Side chains at the interface of a minibinder and a Trm112 family protein

Our target is a Trm112 family protein from Gammaproteobacteria: MGLFDFLLSDDARKDAVAVEIDLEAGVLERCDVCRAVFDRGHDDRLPAADALAHELFDRNDPRVALFRGDRDELLRRLRSAREPIPYNCICEDAG

Our starting design is a minibinder of 70 residues: SLMETMRKIRAVMFQAQLYIFSNAEGLSEEETINFLRRFIKANGLERFAPELEEAVRKAVRRKKAEVAAQ

Folding the sequences together gives this model.
């Protein structure tokens, strides 16, 4: 099993922070209708996501506290948390 | 195939995870399950719905307790 343990793990929490940064920066998108997060390949927005991550660390934002100052880990997760995210939301023809 | 089904389950549960964390304030179990059900249907995972829904319900209840204790 392990589905419950996955949902609230430390990895889940760290991935959630990374995804929120990617959404704010425009690396990822969230559908206004179905609320799915999806990835259209906006790699050109990664520098903005990286900059936002650094800014959050610089100002000691609570959202990054769980990383305990490990900026490199957050920067990695800005990329790796995208792996399970689909290209399309589940609204048919959304893509 | 079994590999494709497992990948779909992981993707659906990741969406549920993201929903739970992004909506932690005022998190609703019923709204979260309605969100999950749309993804279950869209991915043809209806046979797994009871197990997936139970896991998400437990996670929502735990998350609400965590928020209330803060």
């Amino acid at each position: 099993m392990g589905l419950f343990d996955f949902l609230l793990s430390d990895d889940a929490r760290k991935d959630a922070v990374a995804v929120e940064i990617d959404l704010e920066a425009g690396v990822l998108e969230r559908c206004d209708v179905c609320r799915a997060v999806f990835d259209r390949g906006h790699d050109d927005r990664l520098p903005a996501a990286d900059a936002l991550a650094h800014e959050l660390f610089d100002r000691n934002d609570p959202r990054v506290a769980l990383f305990r100052g490990d900026r490199d880990e957050l920067l990695r997760r800005l990329r790796s948390a995208r792996e399970p995210i689909p290209y399309n939301c589940i609204c048919e023809d959304a893509g | 195939s079994l590999m494709e089904t497992m990948r779909k389950i992981r993707a659906v549960m990741f969406q549920a995870q993201l929903y739970i964390f992004s909506n932690a304030e005022g998190l609703s179990e019923e709204e979260t399950i309605n969100f999950l059900r749309r993804f279950i249907k869209a991915n043809g995972l209806e046979r797994f719905a009871p197990e997936l829904e139970e896991a998400v319900r437990k996670a929502v209840r735990r998350k609400k307790a965590e928020v209330a204790a803060q």

Three binder helices meet the site. Helix 1 lies against target residues including Ala12, Ala16, Val19, Val37, Pro84 and Ile85. Helix 2 reaches the target's Arg35, Ala36 and Ile90, while helix 3 meets its Leu3, Phe4, Leu7, Leu8 and Arg13. Every structure and binding effect here is a model's prediction, not an experimental measurement.

All mutations are in the binder. Each mutant is built on the running best and compared with it, beginning with the starting design.

Leu52, in binder helix 3, only grazes target Leu3. Should we expect p.Leu52Met to boost binding?

Result: No, expect essentially no change. Met52 reaches target Phe4, while binder Gln17 loses its hydrogen bond to the backbone of target Ala12. The new contact brings no evident net gain, and Leu52 stays.

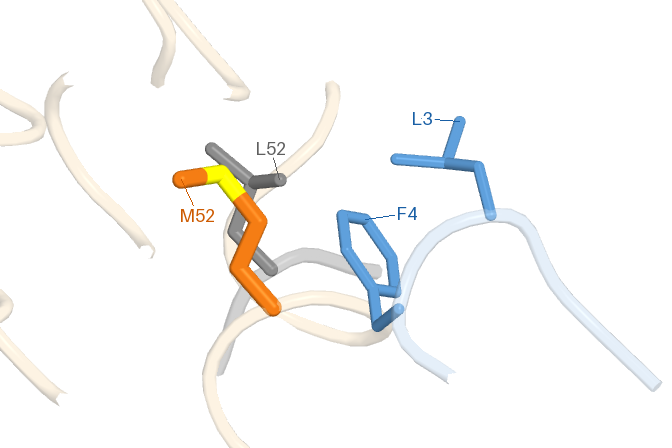
The p.Leu52Met mutation beside target Leu3 and Phe4, with the old side chain gray, the new one orange and target residues blue. Throughout, dashed lines are the polar contacts of just the one model drawn; a bond that most other predictions lack is treated as absent in the text.

Leu18, in binder helix 1, rests against target Val19 and Val37. How do you rate p.Leu18Ser: better binder, worse binder, or equivalent?

Result: A far worse binder, by prediction. Ser18 forms a hydrogen bond with target Arg30 but gives up both valines. A small polar group probably cannot repay the loss of that hydrophobic packing.

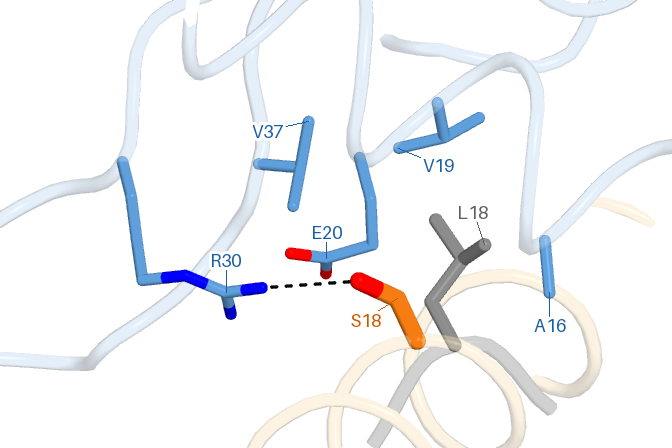
The p.Leu18Ser mutation with target Ala16, Val19, Glu20, Arg30 and Val37.

Gln15, also in binder helix 1, touches target Ala36 and hydrogen-bonds to the backbone of target Val37. Is the p.Gln15Met mutant an improvement over the running best?

Result: No, it is predicted to be a large step backward. Met15 touches both target residues, but the hydrogen bond is gone. A likely cost is covering a polar backbone group without offering it a partner.

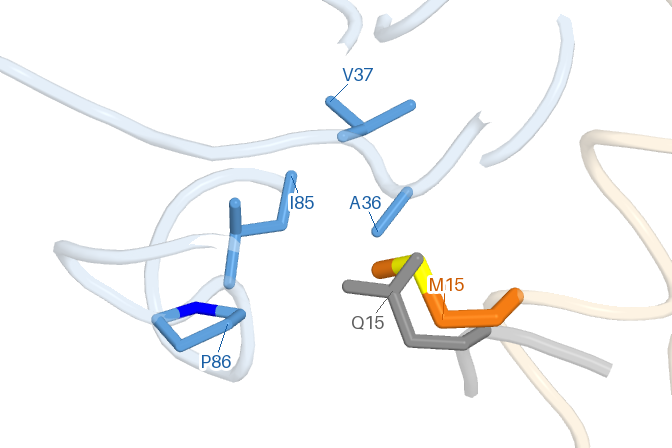
The p.Gln15Met mutation with target Ala36, Val37, Ile85 and Pro86.

In binder helix 1, Gln17 touches target Ala12 and hydrogen-bonds to its backbone; in helix 3, Lys58 leans on target Phe4. Would p.Gln17Arg with p.Lys58Pro make the design bind any differently?

Result: Yes, more weakly, the model predicts. Arg17 gains a salt bridge to target Asp15 and a hydrogen bond to the backbone of target Phe6, and Pro58 still meets target Phe4. However, binder Phe14 loses target Asp15 and Val19. Proline may strain the helix, or arginine may disturb its neighbor; the pair cannot tell us which.

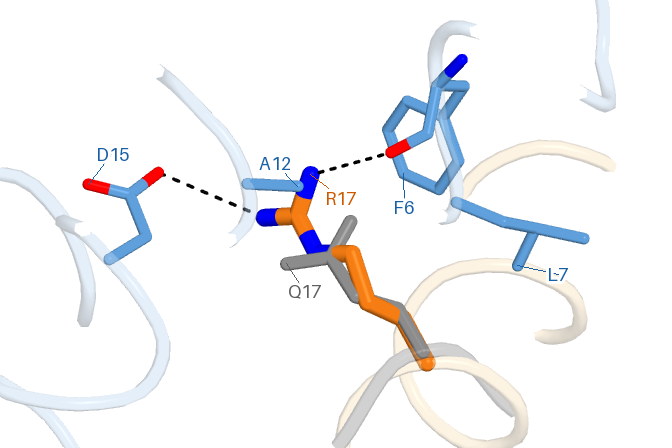
The p.Gln17Arg mutation with target Phe6, Leu7, Ala12 and Asp15.

Phe14, in binder helix 1, sits among target Asp15, Val19, Pro84 and Ile85. Phe39, in helix 2, covers target Ala36 and Ile90. Should we expect a boost from p.Phe14Met with p.Phe39Met?

Result: No, expect a steep decline. Met39 keeps both partners, whereas Met14 loses target Val19 and Ile85. That points toward the missing ring at position 14, although neither mutation is tested alone.

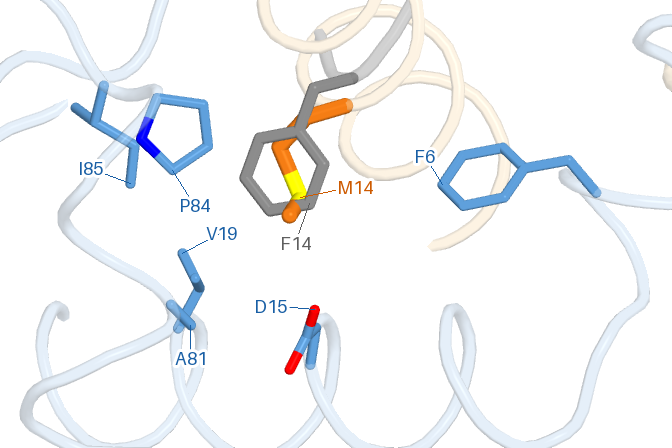
The p.Phe14Met mutation with target Asp15, Val19, Pro84 and Ile85.

Now take binder Phe39 by itself, against target Ala36 and Ile90. Evaluate p.Phe39Gln: better binder, worse binder, or equivalent?

Result: A better binder in the prediction, and the new running best. Gln39 retains target Ile90, while binder Phe35 picks up target Ala36 and binder Tyr19 reaches target Arg35. Removing the bulky ring may let these neighbors settle against the target's strand.

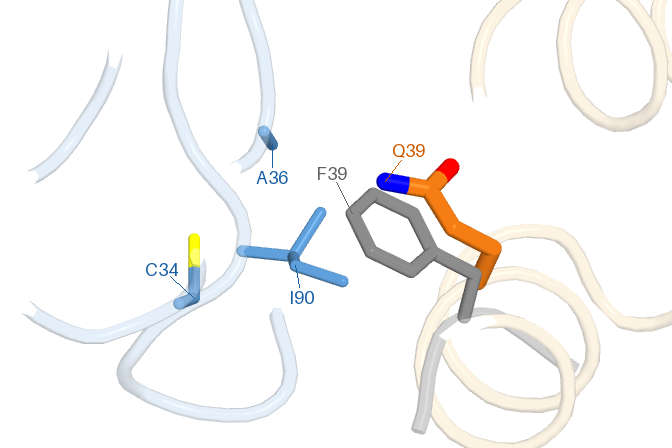
The p.Phe39Gln mutation with target Cys34, Ala36 and Ile90.

Ala49, in binder helix 3, has no lasting contact with the target. Does p.Ala49Ser improve on the running best?

Result: No, its predicted binding is on par. Ser49 also stays clear of the target, which probably explains why the added hydroxyl matters little. We keep Ala49.

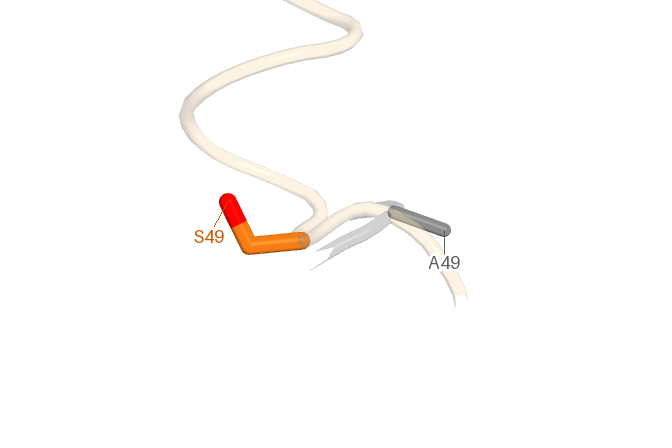
The p.Ala49Ser mutation, with no target residue near enough to draw.

Binder Phe14 now contacts target Ala81 as well as Asp15, Val19, Pro84 and Ile85. Ala59, in binder helix 3, meets target Phe4 and Leu7. Would p.Phe14Ala with p.Ala59Ser alter binding?

Result: Yes, the mutant is expected to bind much more weakly. Ala14 makes no persistent contact, and Ser59 merely brushes target Leu8. Both positions surrender nonpolar packing, so either or both could be responsible.

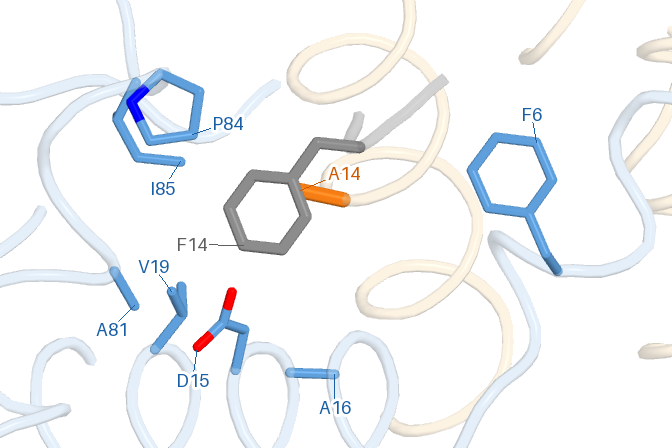
The p.Phe14Ala mutation with target Asp15, Val19, Ala81, Pro84 and Ile85.

Ile9, in binder helix 1, scarcely reaches target Leu3, and Ala42, in helix 2, touches target Ile90. Should we expect p.Ile9Leu with p.Ala42Pro to boost binding?

Result: No, expect about the same binding. Leu9 settles against target Leu3, and Pro42 keeps target Ile90. Proline often disrupts helices, yet seems tolerated in this pair. Neither mutation is carried forward.

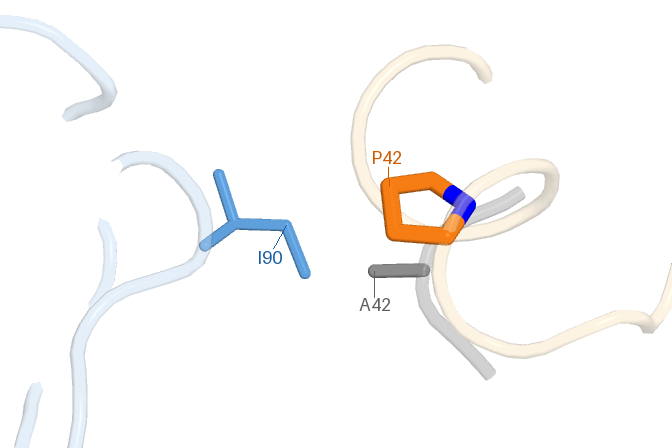
The p.Ala42Pro mutation beside target Ile90.

Ala16, in binder helix 1, grazes target Leu7, while binder Lys58 lies against target Phe4. What do you make of p.Ala16Gly with p.Lys58Leu: better, worse, or equivalent?

Result: A far worse predicted binder. The model cannot place it reliably on the target, so there are no contacts to explain the drop. Glycine may loosen helix 1, but its effect cannot be separated from the leucine's.

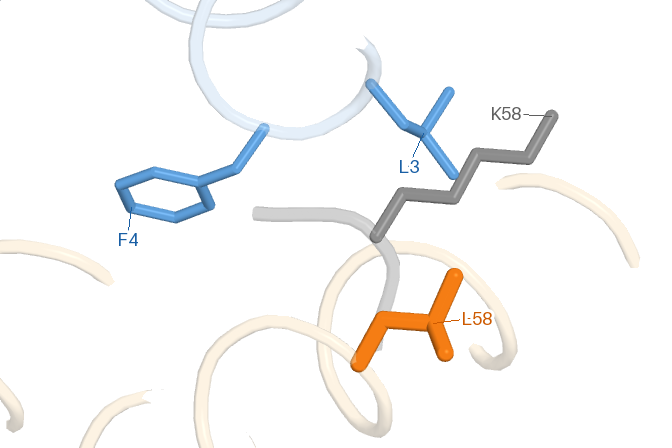
The p.Lys58Leu mutation with target Leu3 and Phe4.

Ser22, in binder helix 1, hydrogen-bonds to target Arg30. Is the p.Ser22Ala mutant an improvement over the running best?

Result: No, it is computed to be on par. Ala22 loses the bond and only skims the arginine. Perhaps water serves that target side chain about as well as serine does. Ser22 stays.

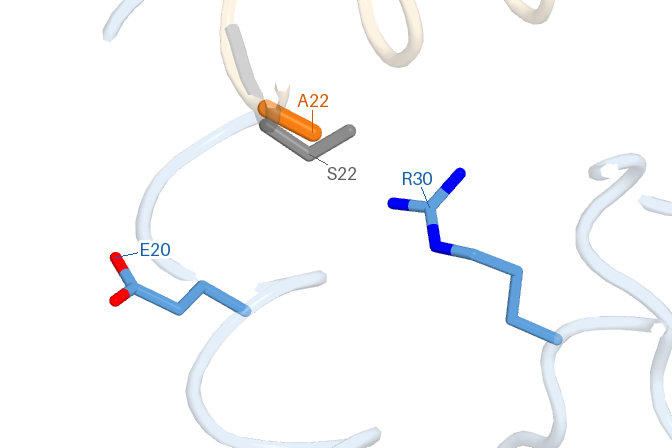
The p.Ser22Ala mutation with target Glu20 and Arg30.

In the running best, binder Gln17 touches target Leu7 and Ala12, and binder Leu52 still grazes target Leu3. Would p.Gln17Leu with p.Leu52Met leave the design binding any differently?

Result: Yes, more strongly by prediction, and both mutations join Gln39 in the running best. Leu17 nestles among target Leu8, Ala12, Arg13 and Ala16, while Met52 meets target Phe4. Leucine plausibly suits this largely nonpolar helical surface. Since p.Leu52Met alone makes little difference in the starting design, Leu17 is the likelier contributor, though the two may cooperate.

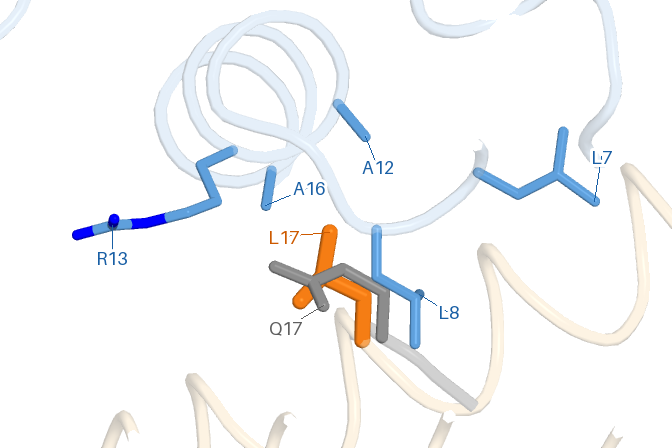
The p.Gln17Leu mutation with target Leu7, Leu8, Ala12, Arg13 and Ala16.

Phe21, in binder helix 1, lies across target Arg13 and Ala16. Should we expect p.Phe21Leu to strengthen binding?

Result: No, expect no real change. Leu21 makes only glancing contact with target Ala16 and Glu20, and binder Arg62 loses its salt bridge to target Asp10. Neither ring nor bridge appears essential here, but Phe21 is retained.

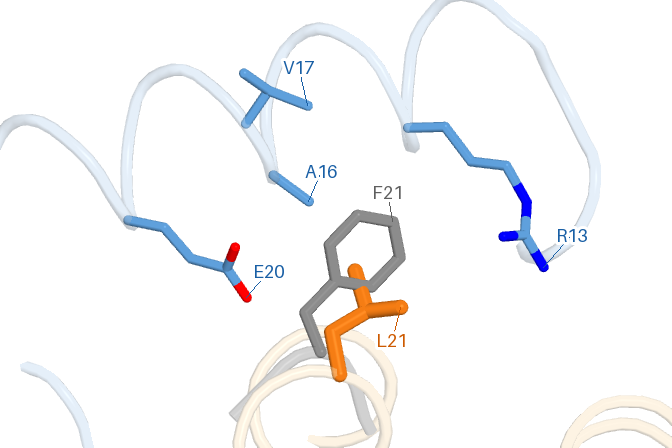
The p.Phe21Leu mutation with target Arg13, Ala16, Val17 and Glu20.

Binder Phe14 and Leu18 share target Ala16 and Val19. The former also meets target Asp15, Pro84 and Ile85, and the latter target Val37. Evaluate p.Phe14Leu with p.Leu18Lys: better, worse, or equivalent?

Result: Far worse in the model, which finds no dependable bound arrangement. Shrinking one hydrophobic side chain and putting a charge beside it probably spoils their shared patch, though we cannot divide the blame.

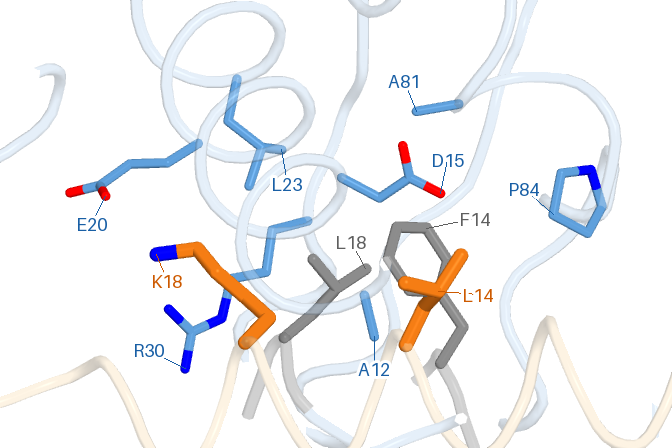
The p.Phe14Leu and p.Leu18Lys mutations with target Ala12, Asp15, Glu20, Leu23, Arg30, Ala81 and Pro84.

Binder Gln15 now touches target Ala36 and Val37, still hydrogen-bonding to the latter's backbone. Is the p.Gln15Glu mutant an improvement?

Result: No, the prediction is a large step backward. Glu15 keeps a hydrogen bond to that backbone and still touches target Ala36, but its packing against target Val37 goes, and binder Phe14 loses target Pro84. So a hydrogen bond alone is not enough. Considering methionine too, we can infer a preference for a neutral amide, which can donate a hydrogen bond without burying a charge.

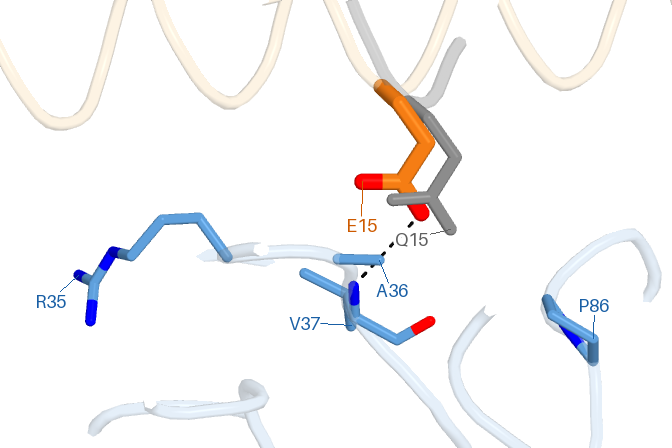
The p.Gln15Glu mutation with target Arg35, Ala36, Val37 and Pro86.

Binder Leu18 contacts target Ala16, Val19 and Val37, and Phe35, in binder helix 2, covers target Arg35 and Ala36. Would p.Leu18Asp with p.Phe35Arg change binding?

Result: Yes, expect much weaker binding, with no trustworthy placement on the target. Aspartate brings charge to a hydrophobic patch, consistent with the serine and lysine mutants at position 18. The new arginine may also repel target Arg35, so the cause remains unassigned.

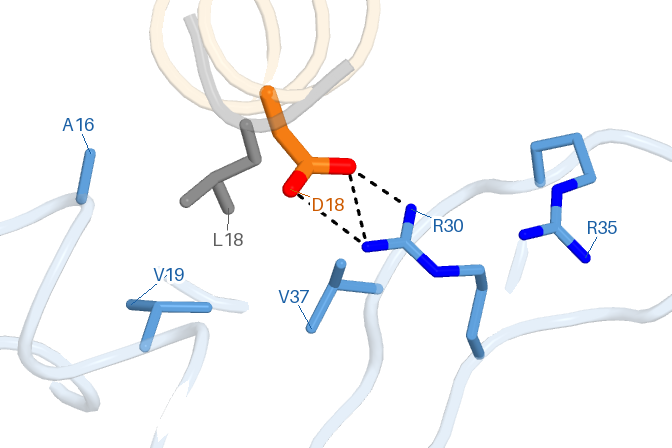
The p.Leu18Asp mutation with target Ala16, Val19, Arg30, Arg35 and Val37.

Glu51, in binder helix 3, rests against target Leu3 and Phe4. Should we expect a boost from p.Glu51Ser?

Result: No, expect little difference. Ser51 just brushes target Leu3, while binder Met13 trades target Leu8 for Leu3 and Phe6. This end of the target may be pliable enough to compensate. Glu51 stays.

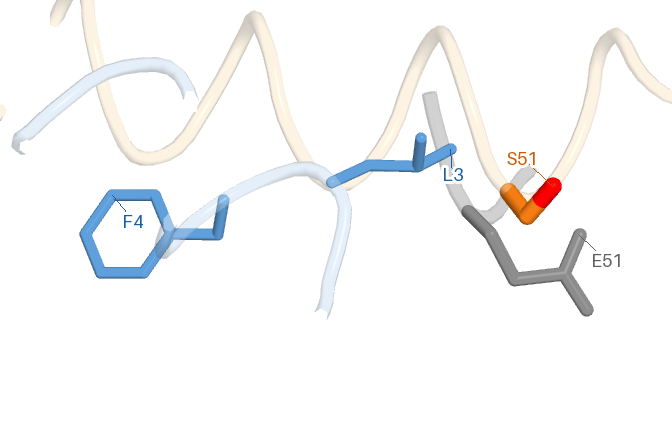
The p.Glu51Ser mutation with target Leu3 and Phe4.

Phe48, in binder helix 3, touches target Phe4. How do you rate p.Phe48Tyr: better binder, worse binder, or equivalent?

Result: Equivalent, as modelled. Tyr48 keeps the same contact, suggesting that the ring serves as before and the hydroxyl adds little. The running best is unchanged.

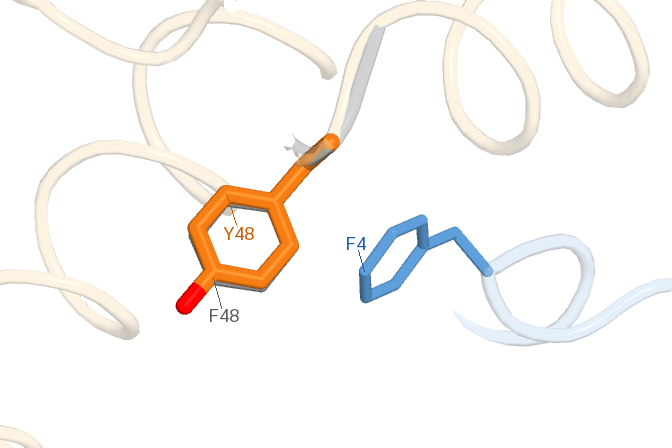
The p.Phe48Tyr mutation beside target Phe4.

The overall best design, predicted to bind better than the start, carries p.Gln17Leu, p.Phe39Gln and p.Leu52Met: SLMETMRKIRAVMFQALLYIFSNAEGLSEEETINFLRRQIKANGLERFAPEMEEAVRKAVRRKKAEVAAQ

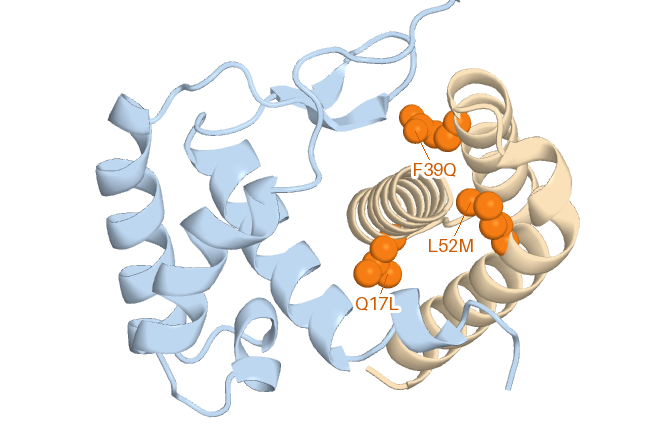
The whole final complex, with the target pale blue, the binder pale orange and side chains that differ from the start as orange spheres.

What, then, does this target want? The predictions favor an interface carried by binder helix 1. They favor a neutral amide at position 15, facing the backbone of target Val37, and a hydrophobic leucine at 18, against target Val19 and Val37. They also favor a large aromatic ring at 14, reaching target Val19, Pro84 and Ile85, and leucine at 17 along the target's helix, although the evidence at both positions comes from paired mutations. In helix 2, they prefer glutamine to phenylalanine at 39, with binder Phe35 covering target Arg35 and Ala36.

The substitutions tried at binder positions 9, 21, 22, 42, 48, 49 and 51, and at 52 alone, leave predicted binding about level. The predictions argue against shrinking position 14, exchanging the amide at 15 for a nonpolar or acidic group, and putting polar or charged side chains at 18. More tentatively, they discourage glycine at 16, arginine at 35 and proline at 58, each seen only alongside another mutation.